The target was cofilin, an actin-binding protein, from the fungal family Ajellomycetaceae. Its site was a largely helical stretch near the start of the chain, together with adjacent loops. All structures and binding outcomes here came from computation, and none was measured.

Target sequence: MSFGPYVQHFVDDLESVADRMRVSLLALGLRSANLKYIIFKISDDKKEIVVEESSKDTDYETFRTKLIEAKDSNGKPAPRYALYDGEFDLGSEGIRKKIIFISWVPSETPTFSSMIYATTRETLKNALNPHVSIHADDTDELEWKTLKEASVKK

Starting binder, a three-helix miniprotein of 66 residues: SVRDKLQRMLDMFNSGEVNIFQLEEMLKAELAELRRQYPPDSKYVKVFEELTGMAKEIVEDIEANQ

In silico complex, binder last:
């Protein structure tokens, strides 16, 4: 059984290269402050990573709610990936900006779906090259303070 | 091939050899060539229209924020 970004196939065709270009362009949009966040999902047929939404909206709670309320095609809670432009005010030390990769896999996710997201995560993360990586399976792990603690410990 | 040209553009962009402005120009040039070779609804034209549009949007946003 094959897992991970096999979503595009063994064949490295035009659409596979185009998908990788789309990811690189969106990551640039985020790094240049053109976007605040991007939400990704794995397609229902498990063959590709797709962008569900990209946004300039700076309200973290709006973004967090979108992850928590993400659904599959049956209306059940479902996993997502995200890339977030974290901006943390450290007072006299100034503003710290970190690009944060989030893997949201709610605890009720069926095993096969959880496994697909786990195996695909590293490929997407490596392509996005974030400063910080967070895996969350419950809503408390998506609170702003959790992102701050992960991002400014360095 | 078209796929190979796109792969080379991607490699150059990811390595930093070309910036977003240069990438947009490369994408536009290839799109113009594809429009001469293929009908407007071909997957080659459609893919490059999408990618060129994405690059253009980023360039426009960068310029608007200067």
């Amino acid at each position: 059984m094959s897992f991970g970004p096999y979503v595009q196939h063994f064949v490295d065709d035009l659409e596979s290269v185009a998908d990788r270009m789309r990811v690189s362009l969106l990551a640039l949009g985020l790094r240049s402050a053109n976007l605040k966040y991007i939400i990704f999902k794995i397609s229902d047929d498990k063959k590709e990573i797709v962008v569900e939404e990209s946004s300039k909206d700076t309200d973290y709670e709006t973004f967090r709610t979108k992850l928590i309320e993400a659904k599959d095609s049956n209306g059940k809670p479902a996993p997502r990936y995200a890339l977030y432009d974290g901006e943390f005010d450290l007072g006299s030390e100034g503003i710290r900006k970190k690009i944060i990769f989030i893997s949201w896999v709610p605890s009720e996710t069926p095993t096969f779906s959880s496994m697909i997201y786990a195996t695909t995560r590293e490929t997407l993360k490596n392509a996005l090259n974030p400063h910080v990586s967070i895996h969350a399976d419950d809503t408390d792990e998506l609170e702003w303070k959790t992102l701050k603690e992960a991002s400014v410990k360095k | 091939s078209v796929r190979d040209k796109l792969q080379r553009m991607l490699d150059m962009f990811n390595s930093g050899e070309v910036n977003i402005f240069q990438l947009e120009e490369m994408l536009k040039a290839e799109l113009a060539e594809l429009r001469r070779q293929y009908p407007p609804d071909s997957k080659y034209v459609k893919v490059f229209e999408e990618l060129t549009g994405m690059a253009k949007e980023i360039v426009e946003d960068i310029e608007a924020n200067q």

The target offered a nonpolar strip of L14, V17, A18, M21, L25, L26 and L28, bordered by R20, R22 and S24. Its D12 and D13 lay at one end, and N34 and K56 at the other. The binder covered this strip mainly with helices 1 and 3. Each variant was built on the incumbent, the best design up to that point, and its mutations were kept only if it took that place.

The first variant combined L51F and V59A in helix 3. Binder L51 had rested on target A18 and M21, while V59 had no stable contact. Basically, the pair pushed predicted binding upward, and both mutations were kept. F51 extended to target R22 and L25, and A59 stayed off the target. The ring covered more surface, but that did not establish which mutation had helped.

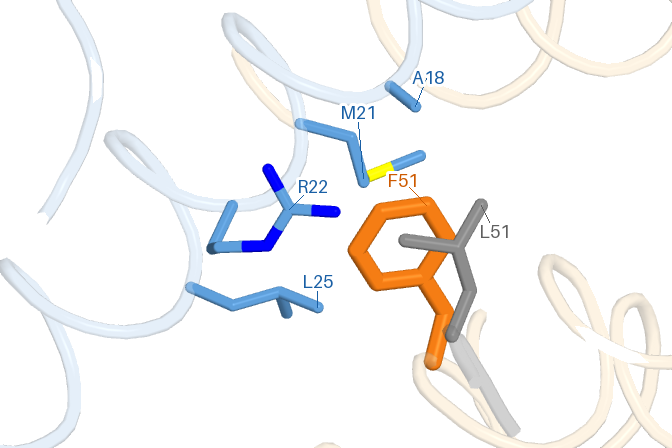
L51F beside target A18, M21, R22 and L25, with the old side chain gray, the new one orange and target residues blue. Dashes in these pictures mark polar contacts in a single prediction; the text goes by what most predictions agree on, which may be fewer bonds.

F51L then restored the leucine, alongside E60D. The ring had touched target A18, M21, R22 and L25, and E60 had no lasting contact. Scoring against the target placed this variant above the incumbent in predicted binding, so it took over. L51 drew back to target A18 and M21, D60 remained uninvolved, and binder I62 picked up target L28. The design now differed from the start only by V59A and E60D, both away from the interface, so direct contacts did not readily explain its advantage.

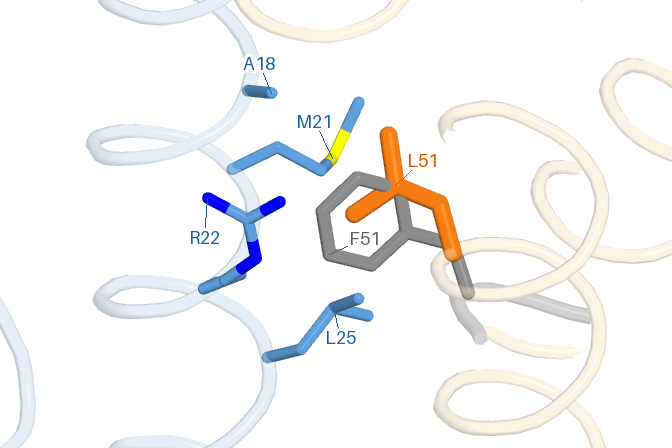
F51L with target A18, M21, R22 and L25.

Q7Y and L10N altered helix 1, where Q7 had touched target V17 and hydrogen-bonded to R20, and L10 had lain against target R20 and M21. With these mutations, the binder was predicted to bind worse. Y7 retained only target V17, and N10 only M21. Losing both holds on target R20, and setting an amide against a methionine, were plausible costs.

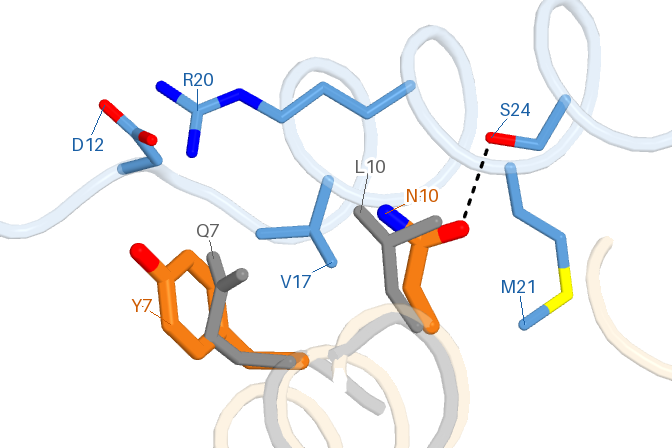
Q7Y and L10N near target V17, R20, M21 and S24.

Next came F13W and L23P. Binder F13 had covered target S24, L25 and L28, and L23 had met target M21 from helix 2. Together they drove predicted binding sharply downward, leaving no reliable model of the complex. Proline lacks the backbone hydrogen donor a helix needs, and tryptophan may have been too bulky, so either could have been responsible.

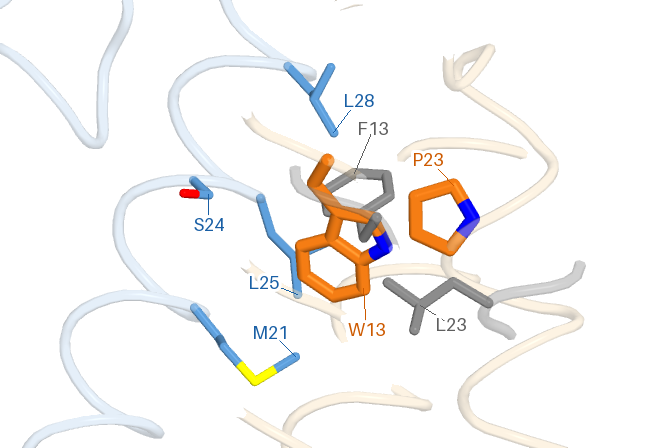
F13W and L23P with target M21, S24, L25 and L28.

L23I was paired with A55F. Binder L23 had packed against target M21, while A55 had only grazed target L25. The calculation placed this variant below the incumbent. F55 reached target M21 and L25, but I23 nearly let go of M21, and binder I58 lost target L28. The added ring may have displaced existing packing as it made its own.

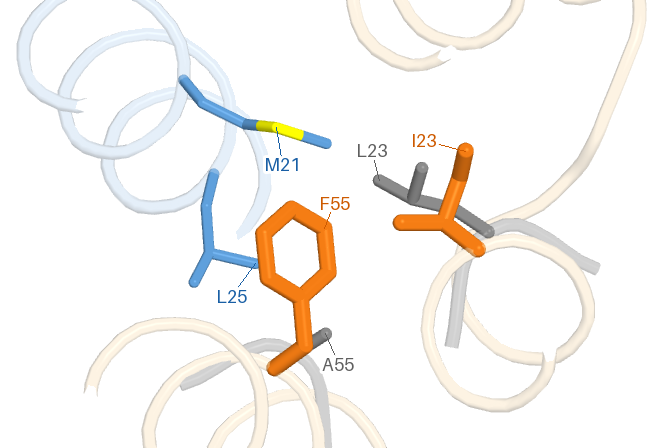
L23I and A55F beside target M21 and L25.

V47K and M54F changed two nonpolar residues of helix 3. V47 had touched target L14, and M54 had spanned target R22, L25 and L26. So altered, the binder was expected to bind far worse. K47 left target L14 for A18 and a salt bridge with E15, while F54 kept the methionine's partners. Binder L51 lost target M21, however, and I58 lost target L25. The new charge pair apparently could not offset looser packing along the helix.

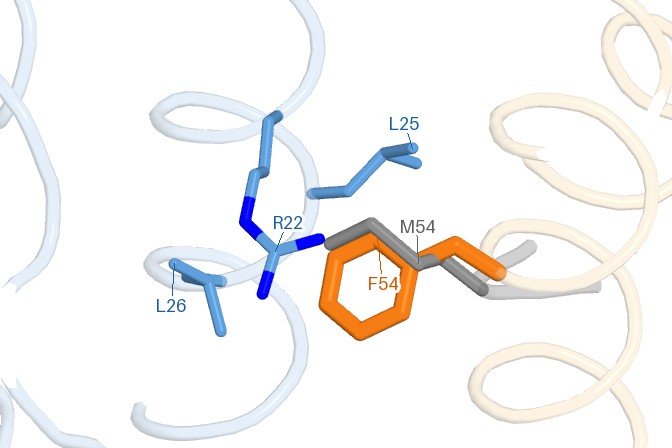
M54F against target R22, L25 and L26.

Another variant carried M9R and I20V. Binder M9 had just brushed target M21, and I20 had rested on target L28. These mutations moved predicted binding upward and entered the incumbent. R9 remained marginal, and V20 still met target L28. Elsewhere, binder L6 gained target L14 and M21, and A55 settled onto target L25. The helices may have seated more closely, although neither mutation could be credited alone.

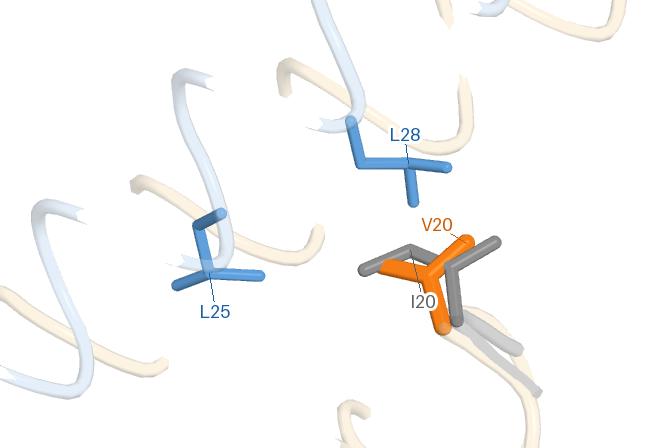
I20V near target L25 and L28.

V20L came with D61A. Binder V20 had contacted target L28, and D61 had formed a salt bridge with target K56. Modelled binding fell far below the incumbent's. L20 kept its partner, but A61 only skimmed target A33 and N34. Binder I58 and I62 both lost target L28, and A55 lost target L25. Removing the charge pair may have freed the end of helix 3, or the larger leucine may have crowded it away.

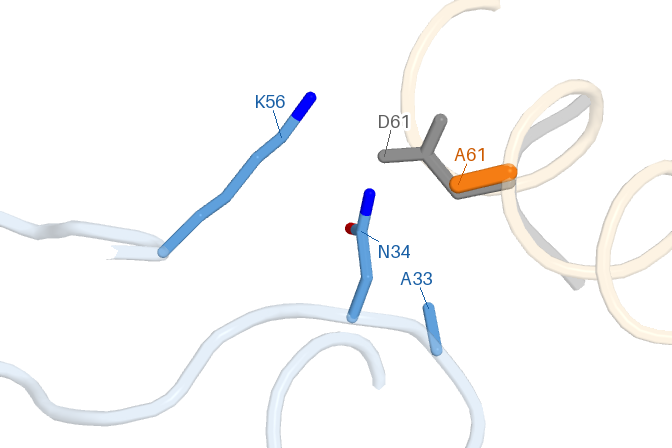
D61A with target A33, N34 and K56.

L51F returned, this time with A59V. Binder L51 had sat on target A18 and M21, and A59 had made no persistent contact. With this pair, the binder was predicted to bind much worse. F51 again added target R22 and L25, and V59 stayed clear, but binder L6, L23 and A55 lost target L14, M21 and L25, respectively. The ring's wider reach was evidently no guarantee of benefit. Position 59 might have mattered through the binder's own fold, since alanine suits helices better than valine.

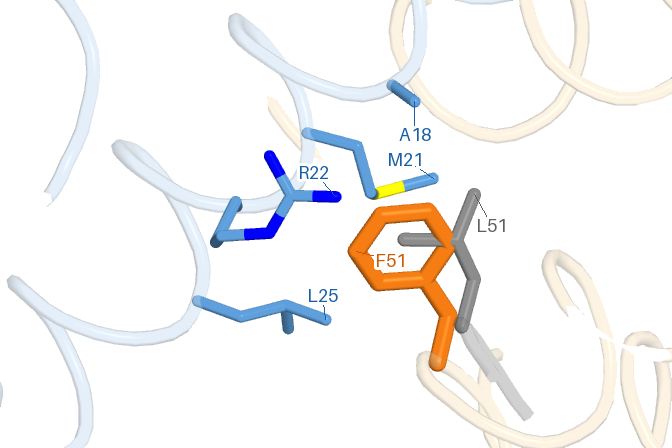
L51F among target A18, M21, R22 and L25.

L51F was also combined with E50V. Binder E50 had packed against target R22 and formed a salt bridge with it, next to L51 on target A18 and M21. Basically, this sent predicted binding steeply downward, and no trustworthy placement emerged. Since F51 had allowed a bound model before, suspicion fell on the loss of the acidic partner for target R22, or on the combination.

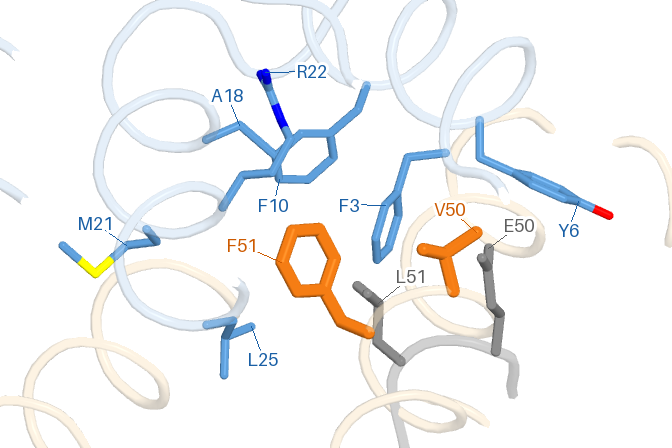
E50V and L51F with target residues including A18, M21, R22 and L25.

L6Q and L23E introduced polar side chains. Binder L6 had nestled among target L14, V17, A18 and M21, and L23 had also touched M21. Scoring put the variant far beneath the incumbent in predicted binding, with its position on the target unresolved. Burying an amide and a carboxylate without polar partners is costly, which probably made them poor matches for this greasy patch.

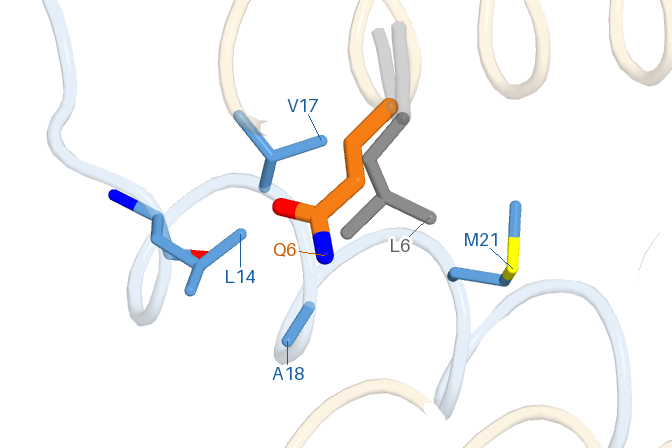
L6Q, with the variant laid onto the earlier design's pose, beside target L14, V17, A18 and M21.

V20I and I58Q followed. Binder V20 had touched target L28, and I58 had covered target L28 and G29. Once changed, the binder was expected to bind far less well. I20 held its contact, while Q58 exchanged its packing for a hydrogen bond to the backbone of target G29. Binder F13, L23 and A55 lost target L28, M21 and L25, respectively. Earlier incumbents had carried I20, so the glutamine seemed the likelier cause of so large a drop.

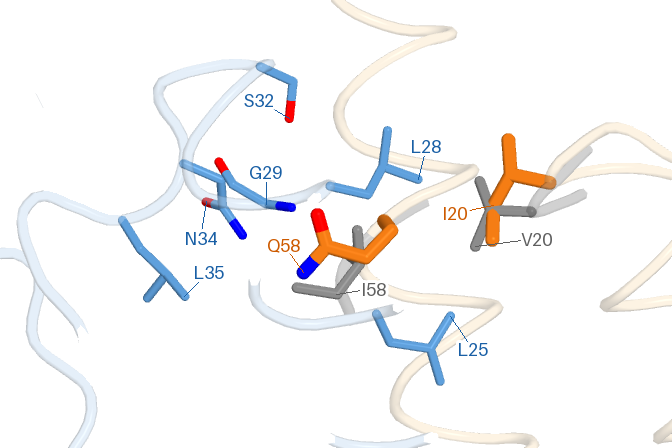
V20I and I58Q near target L25, L28, G29 and S32.

In the variant with L27A and I62F, the original L27 had scarcely reached target M21, while I62 had packed against target L28 and S32. The pair lowered predicted binding greatly, and the complex could not be modelled with confidence. Alanine may have left a cavity between the binder's helices, or the ring may not have fitted, but no dependable contacts remained to tell these apart.

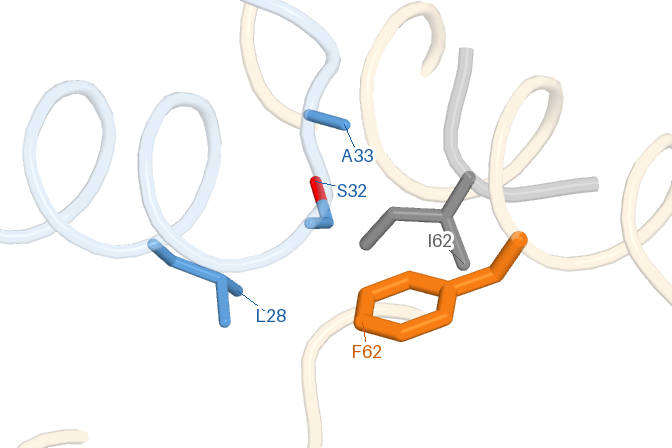
I62F with target L28, S32 and A33.

D61F and N65Y put aromatic rings at the end of helix 3. Binder D61 had paired with target K56, and N65 had touched target A33. This variant's computed binding stood far below the incumbent's. F61 lay on target S32, A33 and N34, and Y65 found no regular partner. As with D61A, the salt bridge was gone, suggesting that this polar edge preferred an acid to added nonpolar surface.

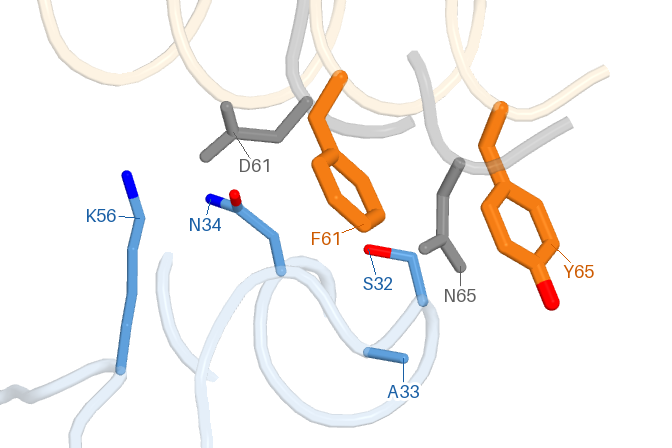
D61F and N65Y near target S32, A33, N34 and K56.

R3F was made together with L27V. Binder R3 had hydrogen-bonded to the backbone of target D12 and packed against D13, L14 and V17, despite lying near the positive target R20. L27 had been in slight contact with target M21. With both mutations, the binder was predicted to bind far worse. F3 kept only target D13, and V27 lost touch altogether. A ring offering neither a hydrogen bond nor positive charge probably suited the acidic loop poorly.

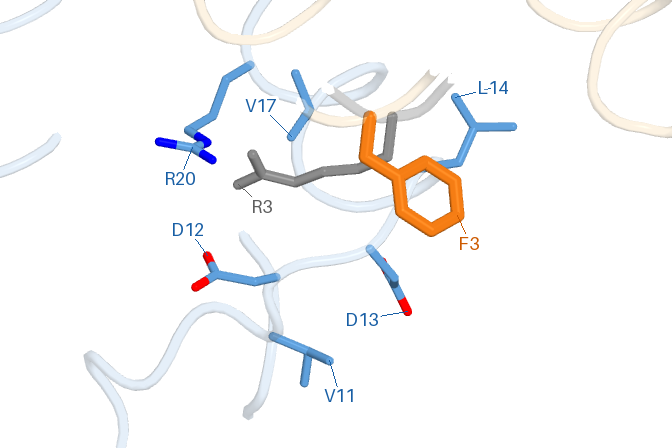
R3F beside target D12, D13, L14, V17 and R20.

F13Q and E50R changed opposite flanks of the site. Binder F13 had lain across target S24, L25 and L28, and E50 had formed its salt bridge with target R22. They pushed predicted binding a long way down. Q13 made only glancing contacts, R50 faced the like charge of target R22, and binder L6 and A55 lost packing. Both reduced nonpolar coverage and charge repulsion probably contributed.

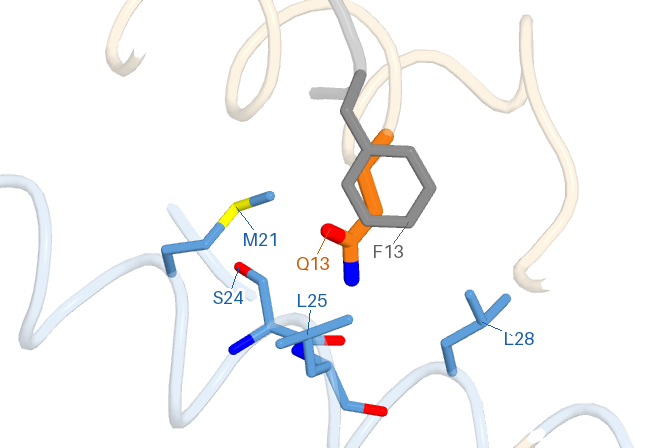
F13Q with target M21, S24, L25 and L28.

R3K and I62M were chemically conservative. Binder R3 had held the backbone of target D12 and touched D13, L14 and V17, and I62 had met target L28 and S32. The calculation placed this variant far below the incumbent. K3 kept the packing and formed a salt bridge with target D12, but lacked the backbone hydrogen bond. M62 kept both partners, while binder L6 lost target L14. The missing hydrogen bond might have mattered, though these modest changes did not explain the size of the drop.

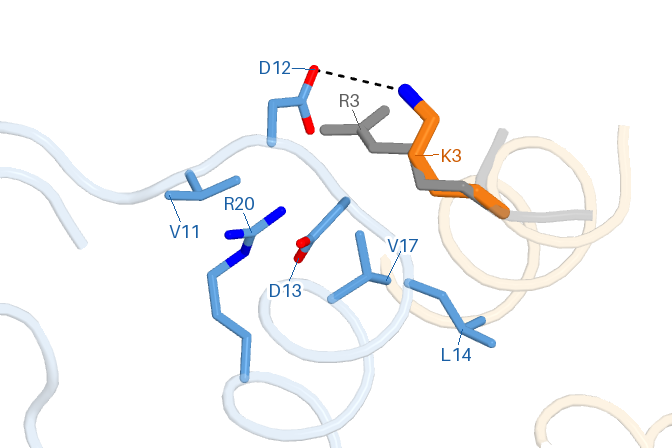
R3K near target D12, D13, L14, V17 and R20.

L10R and L51I replaced leucines on either side of target M21. L10 had also touched target R20, and L51 target A18. Carrying these mutations, the binder was expected to bind much worse. R10 retained its contacts but brought positive charge close to target R20. I51 lost target A18, and binder L6 lost target L14 and M21. Repulsion and a poorer fit at the center were both reasonable explanations.

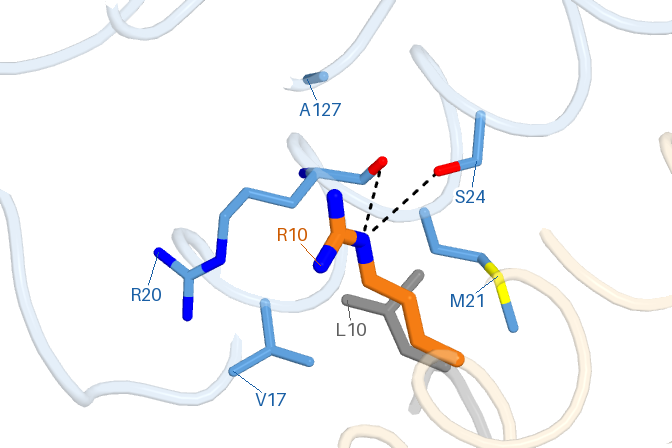
L10R with target V17, R20, M21 and S24.

The best design overall was the incumbent established by M9R and I20V, which also carried V59A and E60D. It had a confidently modelled interface and was predicted to bind far better than the start. Only position 20 among these packed firmly against the target, so much of the gain was probably indirect.

Final sequence: SVRDKLQRRLDMFNSGEVNVFQLEEMLKAELAELRRQYPPDSKYVKVFEELTGMAKEIADDIEANQ

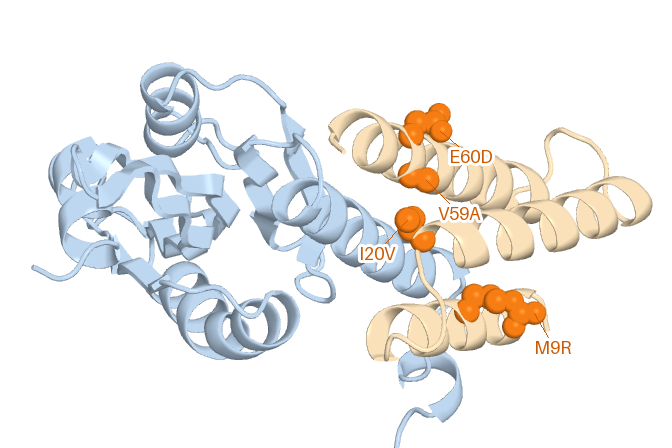
The final complex, with the target pale blue, the binder pale orange and side chains that differ from the start as orange spheres.

Because mutations came in pairs, the preferences of single positions remained inferences. The predictions favored continuous nonpolar cover of the target helix: binder leucines at 6, 10, 23 and 51 around target M21, with Y44 and V47 on target L14 and M54 on target R22 and L26. Farther along, they favored F13, a compact V20, a small A55, I58 and I62 around target L25 and L28.

At the margins, they favored matched polar groups: binder R3 at the target D12 backbone, Q7 at target R20, N14 at target S24, and acids at 50 and 61 facing target R22 and K56. They disfavored polar replacements within the nonpolar strip, positive charges beside the target's arginines and proline in helix 2. Larger aromatic rings offered no dependable predicted gain, and new contacts generally counted for little when existing packing was lost.